The starting design is an antibody Fv set against a bacterial rubrerythrin diiron-binding domain-containing protein, where it sits across helices and their neighbouring loops.

Target: MTIQTASEGISFARELETKSADFYEQLAGKFPAQAETFRSYAAANKKHVTNIERAYYGVITDAIEGCYAFKLEPEQYPLDWELGEVPELSSVLAKALQNEETIVRFYKEAAEQSKGTMADVPRAFLLVARKHEERIEELKSLAARQ

Starting design: VH: QVQLQESGPGLVKPSETLSLTCTVSGFSVSDYGLHWVRQAPGKGLEWLGVISTDGGTYYNTPFTSRLTISVDTSKNQFSLKLSSVTAADTAVYYCARGGDGAMDHWGQGTLVTVSS VL: EIVLTQSPDFQSVTPKEKVTITCRASQSVIFLLHWYQQKPDQSPKLLIKHAKYLESGIPSRFSGSGSGTDFTLTINSLEAEDAATYYCQQASSSSRTFGQGTKLEIK

Numbering is sequential along each chain, with no antibody scheme applied. All structures are computed, and every verdict on binding comes from prediction rather than measurement.

The heavy chain holds the target's C-terminal end. Heavy-chain Tyr32 and Gly33 meet target Arg145, heavy-chain Thr53 hydrogen-bonds to target Gln146, and heavy-chain Asp100 pairs backbones with target Ala143. Target Glu88 touches heavy-chain Tyr58 and light-chain Ser94 and Arg96, while light-chain Phe31 lies on a target helix. Each step modifies the parent, the best design so far.

## Step 1: CDR-H1 and CDR-L3

Problem: Say whether heavy-chain Tyr32Asn with light-chain Arg96Ser raises binding.

Solution: It doesn't; predicted binding falls sharply. In the parent, Tyr32 rests against target Arg145, and Arg96 makes a salt bridge to target Glu88 and a hydrogen bond to target Ser90. The variant cannot be placed reliably. Its shorter side chains probably forfeit these contacts, though the two effects cannot be separated.

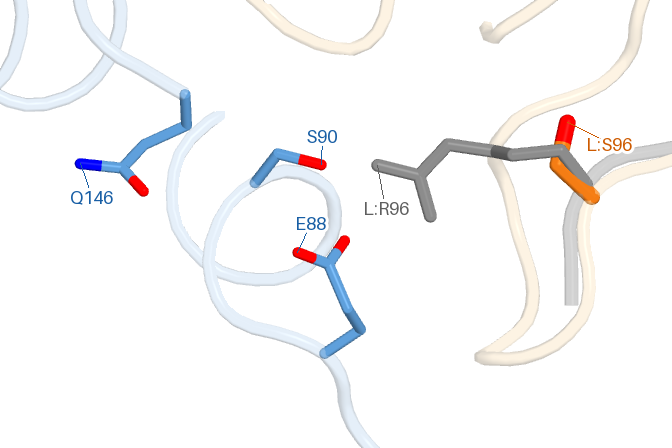
Light-chain Arg96Ser is overlaid on the parent's pose, with the old side chain gray, the new one orange, and target Glu88, Ser90 and Gln146 blue. In every panel, a dashed line is a polar contact in that particular model; a bond that most other predictions lack is treated as absent in the text.

## Step 2: Proline in CDR-L3

Problem: With light-chain Ser95Pro, is binding tightened or loosened?

Solution: Tightened, by the look of the prediction, and this becomes the parent. Neither residue keeps steady contact with the target, and heavy-chain Thr53 loses its packing against target Gln146, so contacts don't explain the gain. Proline may stiffen the loop carrying light-chain Arg96.

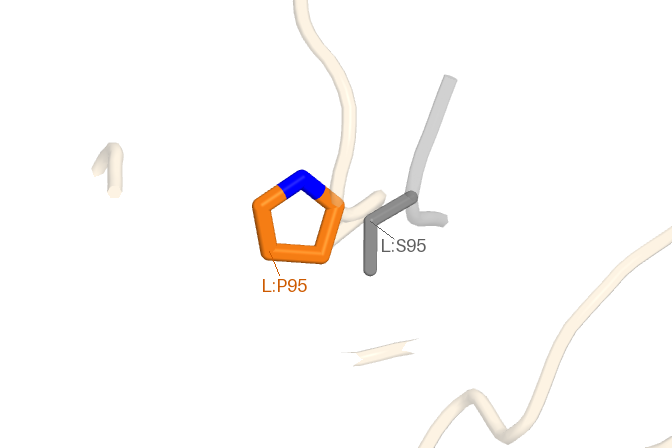
Light-chain Ser95Pro is shown, with no target residue near enough to draw.

## Step 3: Glycine in CDR-L1

Problem: Assess whether light-chain Phe31Gly damages binding.

Solution: It doesn't; computed binding is stable, and the parent stays. The ring's contacts with target Ala94 and Gln98 disappear. Perhaps in compensation, light-chain Ile30 reaches target Gln98, and light-chain Ser92 gains a backbone hydrogen bond with target Ser91.

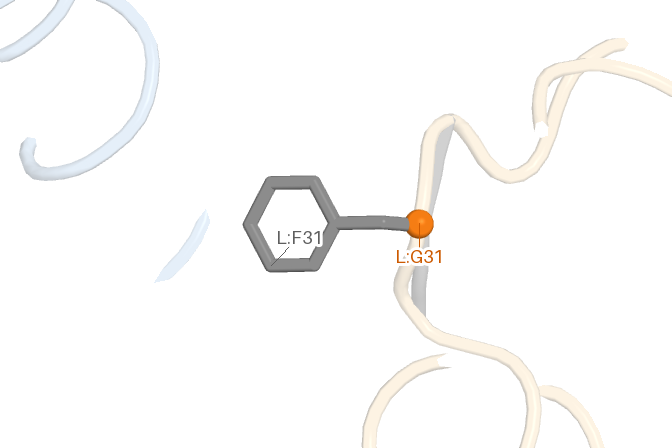
Light-chain Phe31Gly is shown with the parent laid onto the new pose and no target residue within drawing range.

## Step 4: Arginine in CDR-H3

Problem: Will the target be bound less tightly after heavy-chain Gly98Arg?

Solution: Yes, far less tightly, the prediction says. Gly98 only grazes target Ala144, Arg145 and Gln146, and no dependable arrangement emerges with arginine. There is probably too little room for a long, charged side chain.

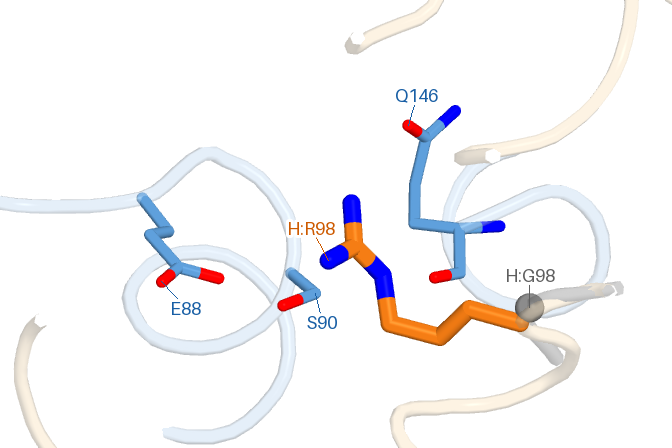
Heavy-chain Gly98Arg is overlaid on the parent's pose beside target Glu88, Ser90 and Gln146.

## Step 5: CDR-H3 and CDR-L2

Problem: Say whether heavy-chain Gly101Met with light-chain Tyr53Thr raises binding.

Solution: It doesn't; predicted binding is flat, and the parent is kept. Where glycine skims the surface, Met101 nestles against target Ser90, Leu93, Ala94 and Ala143. Light-chain position 53 has no lasting contact either way. Heavy-chain Asp100 adds a backbone hydrogen bond to target Ala144, and light-chain Ile30 meets target Gln98. However, light-chain Phe31 leaves target Ala94 and light-chain Ser94 leaves target Glu88, so gains and losses may cancel.

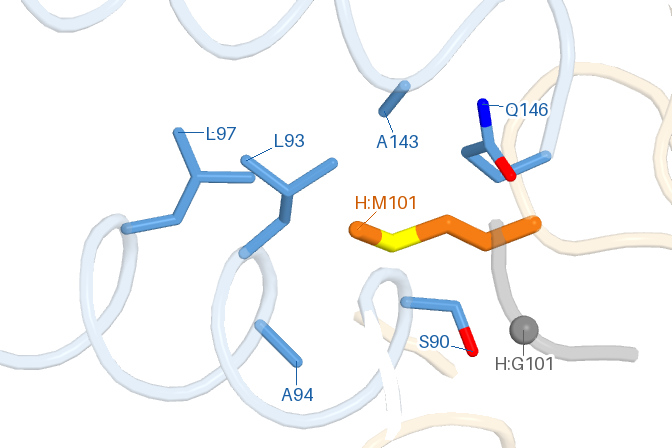
Heavy-chain Gly101Met is shown among target Ser90, Leu93, Ala94, Leu97, Ala143 and Gln146.

## Step 6: CDR-H3 and CDR-L3

Problem: With heavy-chain Gly101Met and light-chain Ser92Phe, is binding tightened or loosened?

Solution: Tightened, as modelled, and both replacements carry forward. The gains and losses of contact from step 5 recur. In addition, Phe92 covers target Ala94 and Gln98, whereas serine only brushes target Ser91, and light-chain Phe31 moves from target Gln98 to Leu97. The new ring plausibly fills the helix surface that Phe31 vacates, although its effect without methionine is untested.

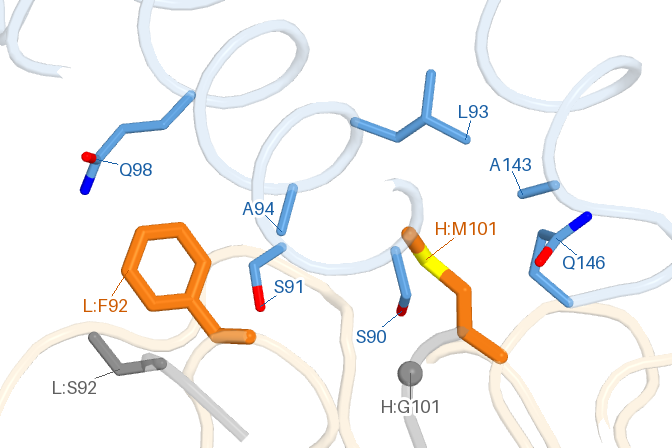
Heavy-chain Gly101Met and light-chain Ser92Phe appear with target residues including Ser90, Leu93, Ala94, Gln98 and Ala143.

## Step 7: A pair of leucines

Problem: Assess whether heavy-chain Gly99Leu with light-chain Phe31Leu damages binding.

Solution: It does; predicted binding suffers badly. In the parent, Gly99 lightly touches target Ala143, Ala144 and Gln146, while Phe31 lies against target Leu97, Glu101 and Lys140. The variant has no trustworthy placement. Since an earlier parent tolerates losing the ring in step 3, crowding at heavy-chain position 99 is a reasonable suspicion, but the ring now has different partners and may matter more.

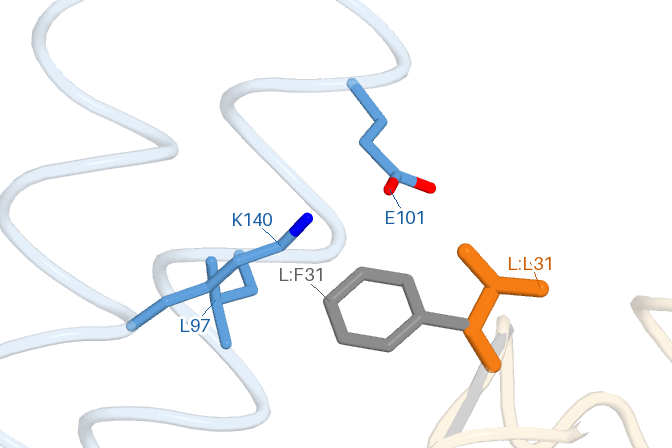
Light-chain Phe31Leu is overlaid on the parent's pose near target Leu97, Glu101 and Lys140.

## Step 8: Leucine and tyrosine

Problem: Will the target be bound less tightly after heavy-chain Asp100Leu and light-chain Phe92Tyr?

Solution: Yes, much weaker binding is expected. The parent's Asp100 pairs backbones with target Ala143 and Ala144, and its Phe92 covers target Ala94 and Gln98. The variant's position is uncertain. Leucine might reshape the loop, or tyrosine's hydroxyl might be costly to bury.

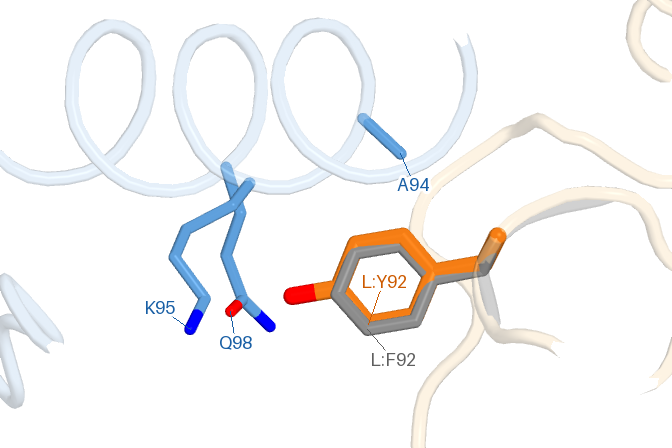
Light-chain Phe92Tyr is overlaid on the parent's pose beside target Ala94, Lys95 and Gln98.

## Step 9: CDR-H2 and CDR-L2

Problem: Say whether heavy-chain Thr57Ile with light-chain Tyr53Thr raises binding.

Solution: It does in the prediction, giving a new parent. Neither position steadily touches the target before or after, although heavy-chain Thr53 regains its packing against target Gln146. The benefit seems indirect and cannot be assigned to either replacement alone.

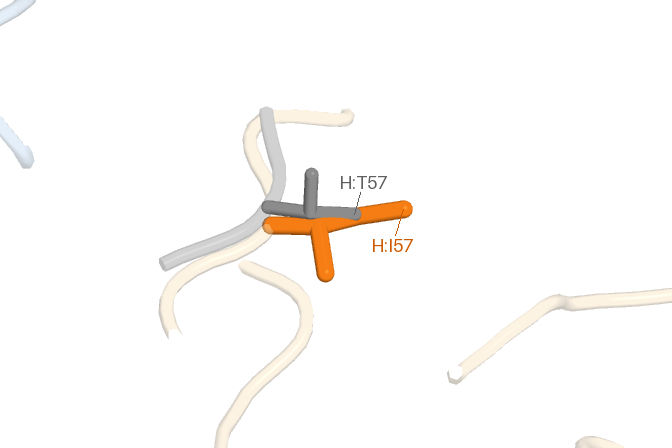
Heavy-chain Thr57Ile is shown, with no target residue close enough to include.

## Step 10: Tryptophan in CDR-L3

Problem: With light-chain Arg96Trp, is binding tightened or loosened?

Solution: Greatly loosened, as computed. The salt bridge to target Glu88 and hydrogen bond to target Ser90 vanish, and tryptophan merely brushes target Ser90 and Gln146. Heavy-chain Met101 gains contact with target Gln146, apparently to little avail. This polar site seems to need a charged partner more than a bulky one.

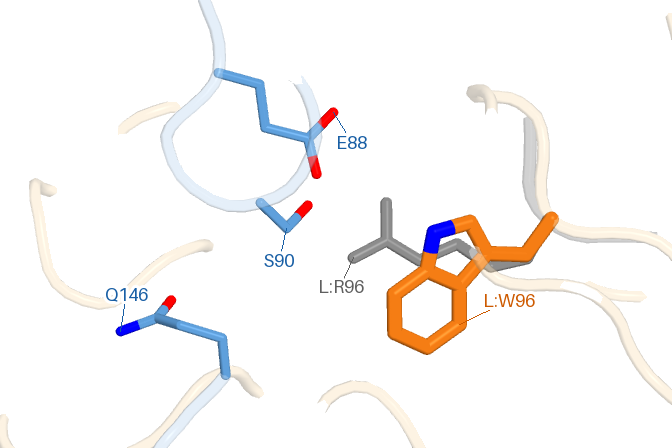
Light-chain Arg96Trp is shown with target Glu88, Ser90 and Gln146.

## Step 11: CDR-L1 and CDR-L3

Problem: Assess whether light-chain Ile30His with light-chain Ser94Phe damages binding.

Solution: It does; modelled binding suffers severely. The parent's Ile30 leans on target Leu97 and Gln98, while its Ser94 grazes target Glu88 and Ser91. No convincing complex emerges for the variant. Histidine may suit the leucine poorly, or phenylalanine may crowd a polar spot.

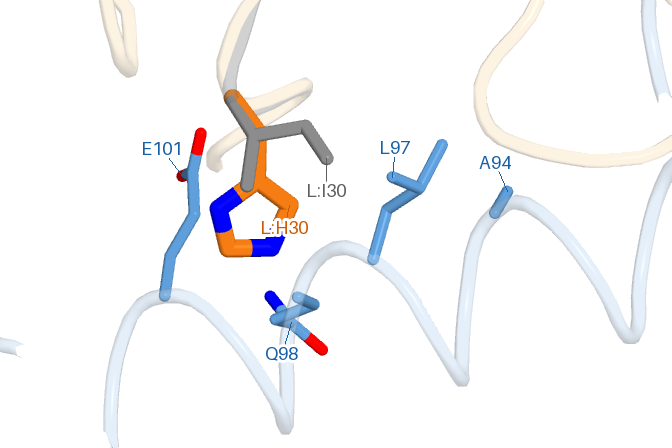
Light-chain Ile30His is overlaid on the parent's pose near target Ala94, Leu97, Gln98 and Glu101.

## Step 12: CDR-H2 and CDR-L1

Problem: Will the target be bound less tightly after heavy-chain Val50Leu and light-chain Leu32Arg?

Solution: Yes, far less tightly by prediction. In the parent, Val50 just reaches target Glu88, and Leu32 sits against target Ala94. The variant cannot be positioned with confidence. Burying a charge against alanine is a plausible cost, but the larger heavy-chain residue could also contribute.

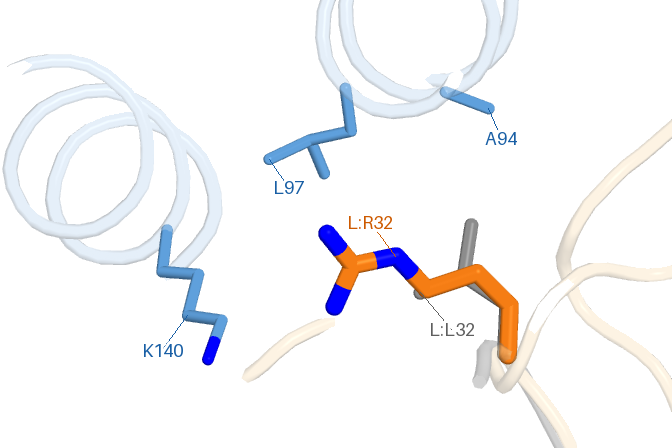
Light-chain Leu32Arg is overlaid on the parent's pose beside target Ala94, Leu97 and Lys140.

## Step 13: Neighbours in CDR-H3

Problem: Say whether heavy-chain Asp100Leu with heavy-chain Met101Gly raises binding.

Solution: It doesn't; it lowers computed binding steeply. Glycine removes the side chain lying against target Ser90, Leu93, Ala94 and Ala143, and leucine may disturb backbone pairing with target Ala143 and Ala144. No reliable structure confirms this. Asp100Leu also features in step 8, which makes it suspect, but it is never tested alone.

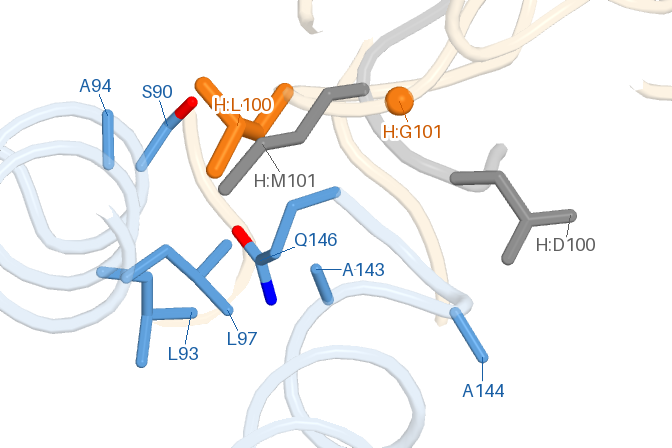
Heavy-chain Asp100Leu and Met101Gly are overlaid on the parent's pose, with target residues including Ser90, Leu93, Ala94, Ala143 and Ala144.

## Step 14: Leucine and lysine

Problem: With light-chain Phe92Leu and Arg96Lys, is binding tightened or loosened?

Solution: Much loosened, judging by the prediction. Lysine keeps the bonds to target Glu88 and Ser90, and heavy-chain Asp31 gains a salt bridge to target Arg145. Yet Leu92 trades packing on target Ala94 and Gln98 for a backbone hydrogen bond with target Ser91. Light-chain Ile30 and Phe31 both leave target Leu97, and Phe31 also leaves target Glu101. Lost packing may explain the drop, though lysine could share responsibility.

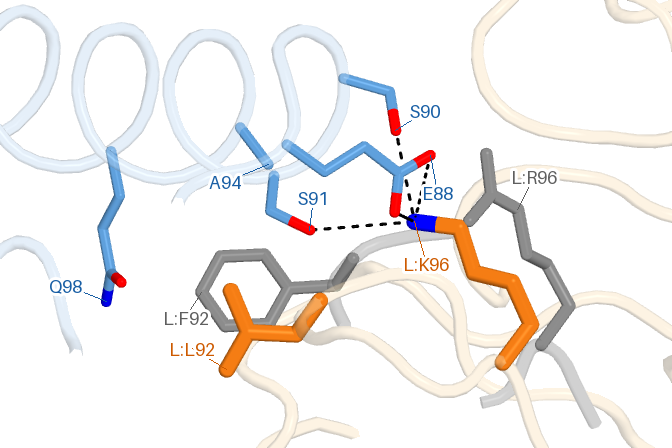
Light-chain Phe92Leu and Arg96Lys appear with target Glu88, Ser90, Ser91, Ala94 and Gln98.

## What the target asks of a binder

The best design comes from step 9 and is predicted to bind far better than the start. It carries heavy-chain Thr57Ile and Gly101Met with light-chain Tyr53Thr, Ser92Phe and Ser95Pro.

Final design: VH: QVQLQESGPGLVKPSETLSLTCTVSGFSVSDYGLHWVRQAPGKGLEWLGVISTDGGIYYNTPFTSRLTISVDTSKNQFSLKLSSVTAADTAVYYCARGGDMAMDHWGQGTLVTVSS VL: EIVLTQSPDFQSVTPKEKVTITCRASQSVIFLLHWYQQKPDQSPKLLIKHAKTLESGIPSRFSGSGSGTDFTLTINSLEAEDAATYYCQQAFSSPRTFGQGTKLEIK

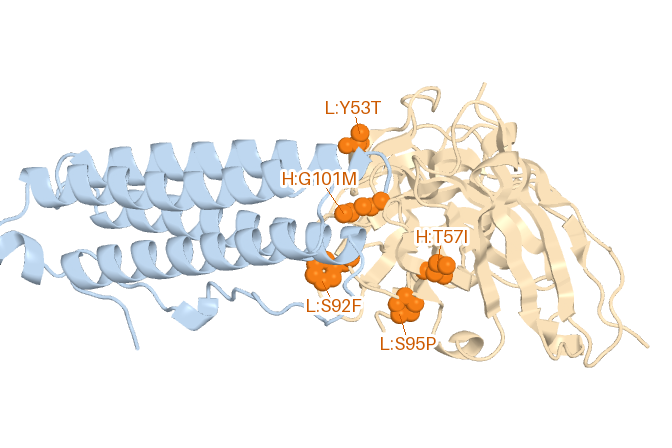
The final complex shows the target in pale blue and the binder in pale orange, with side chains that differ from the start as orange spheres.

The predictions favor a hydrophobic patch over the target helix around Ala94 and Leu97, built from heavy-chain Met101 and light-chain Ile30, Phe31, Leu32 and Phe92. Beside it, they favor arginine at light-chain position 96 to pair with target Glu88 and Ser90, with heavy-chain Tyr58 against target Pro87 and Glu88. The target's C-terminal end is held by heavy-chain Tyr32 and Thr53 and the backbones of heavy-chain Gly33 and Asp100. Away from direct contact, proline is favored at light-chain position 95.

The predictions argue against arginine at heavy-chain position 98 and tryptophan at light-chain position 96. Less certainly, because the evidence comes from paired replacements, they favor keeping heavy-chain Gly99 and Asp100 and avoiding polar or charged groups in the hydrophobic patch.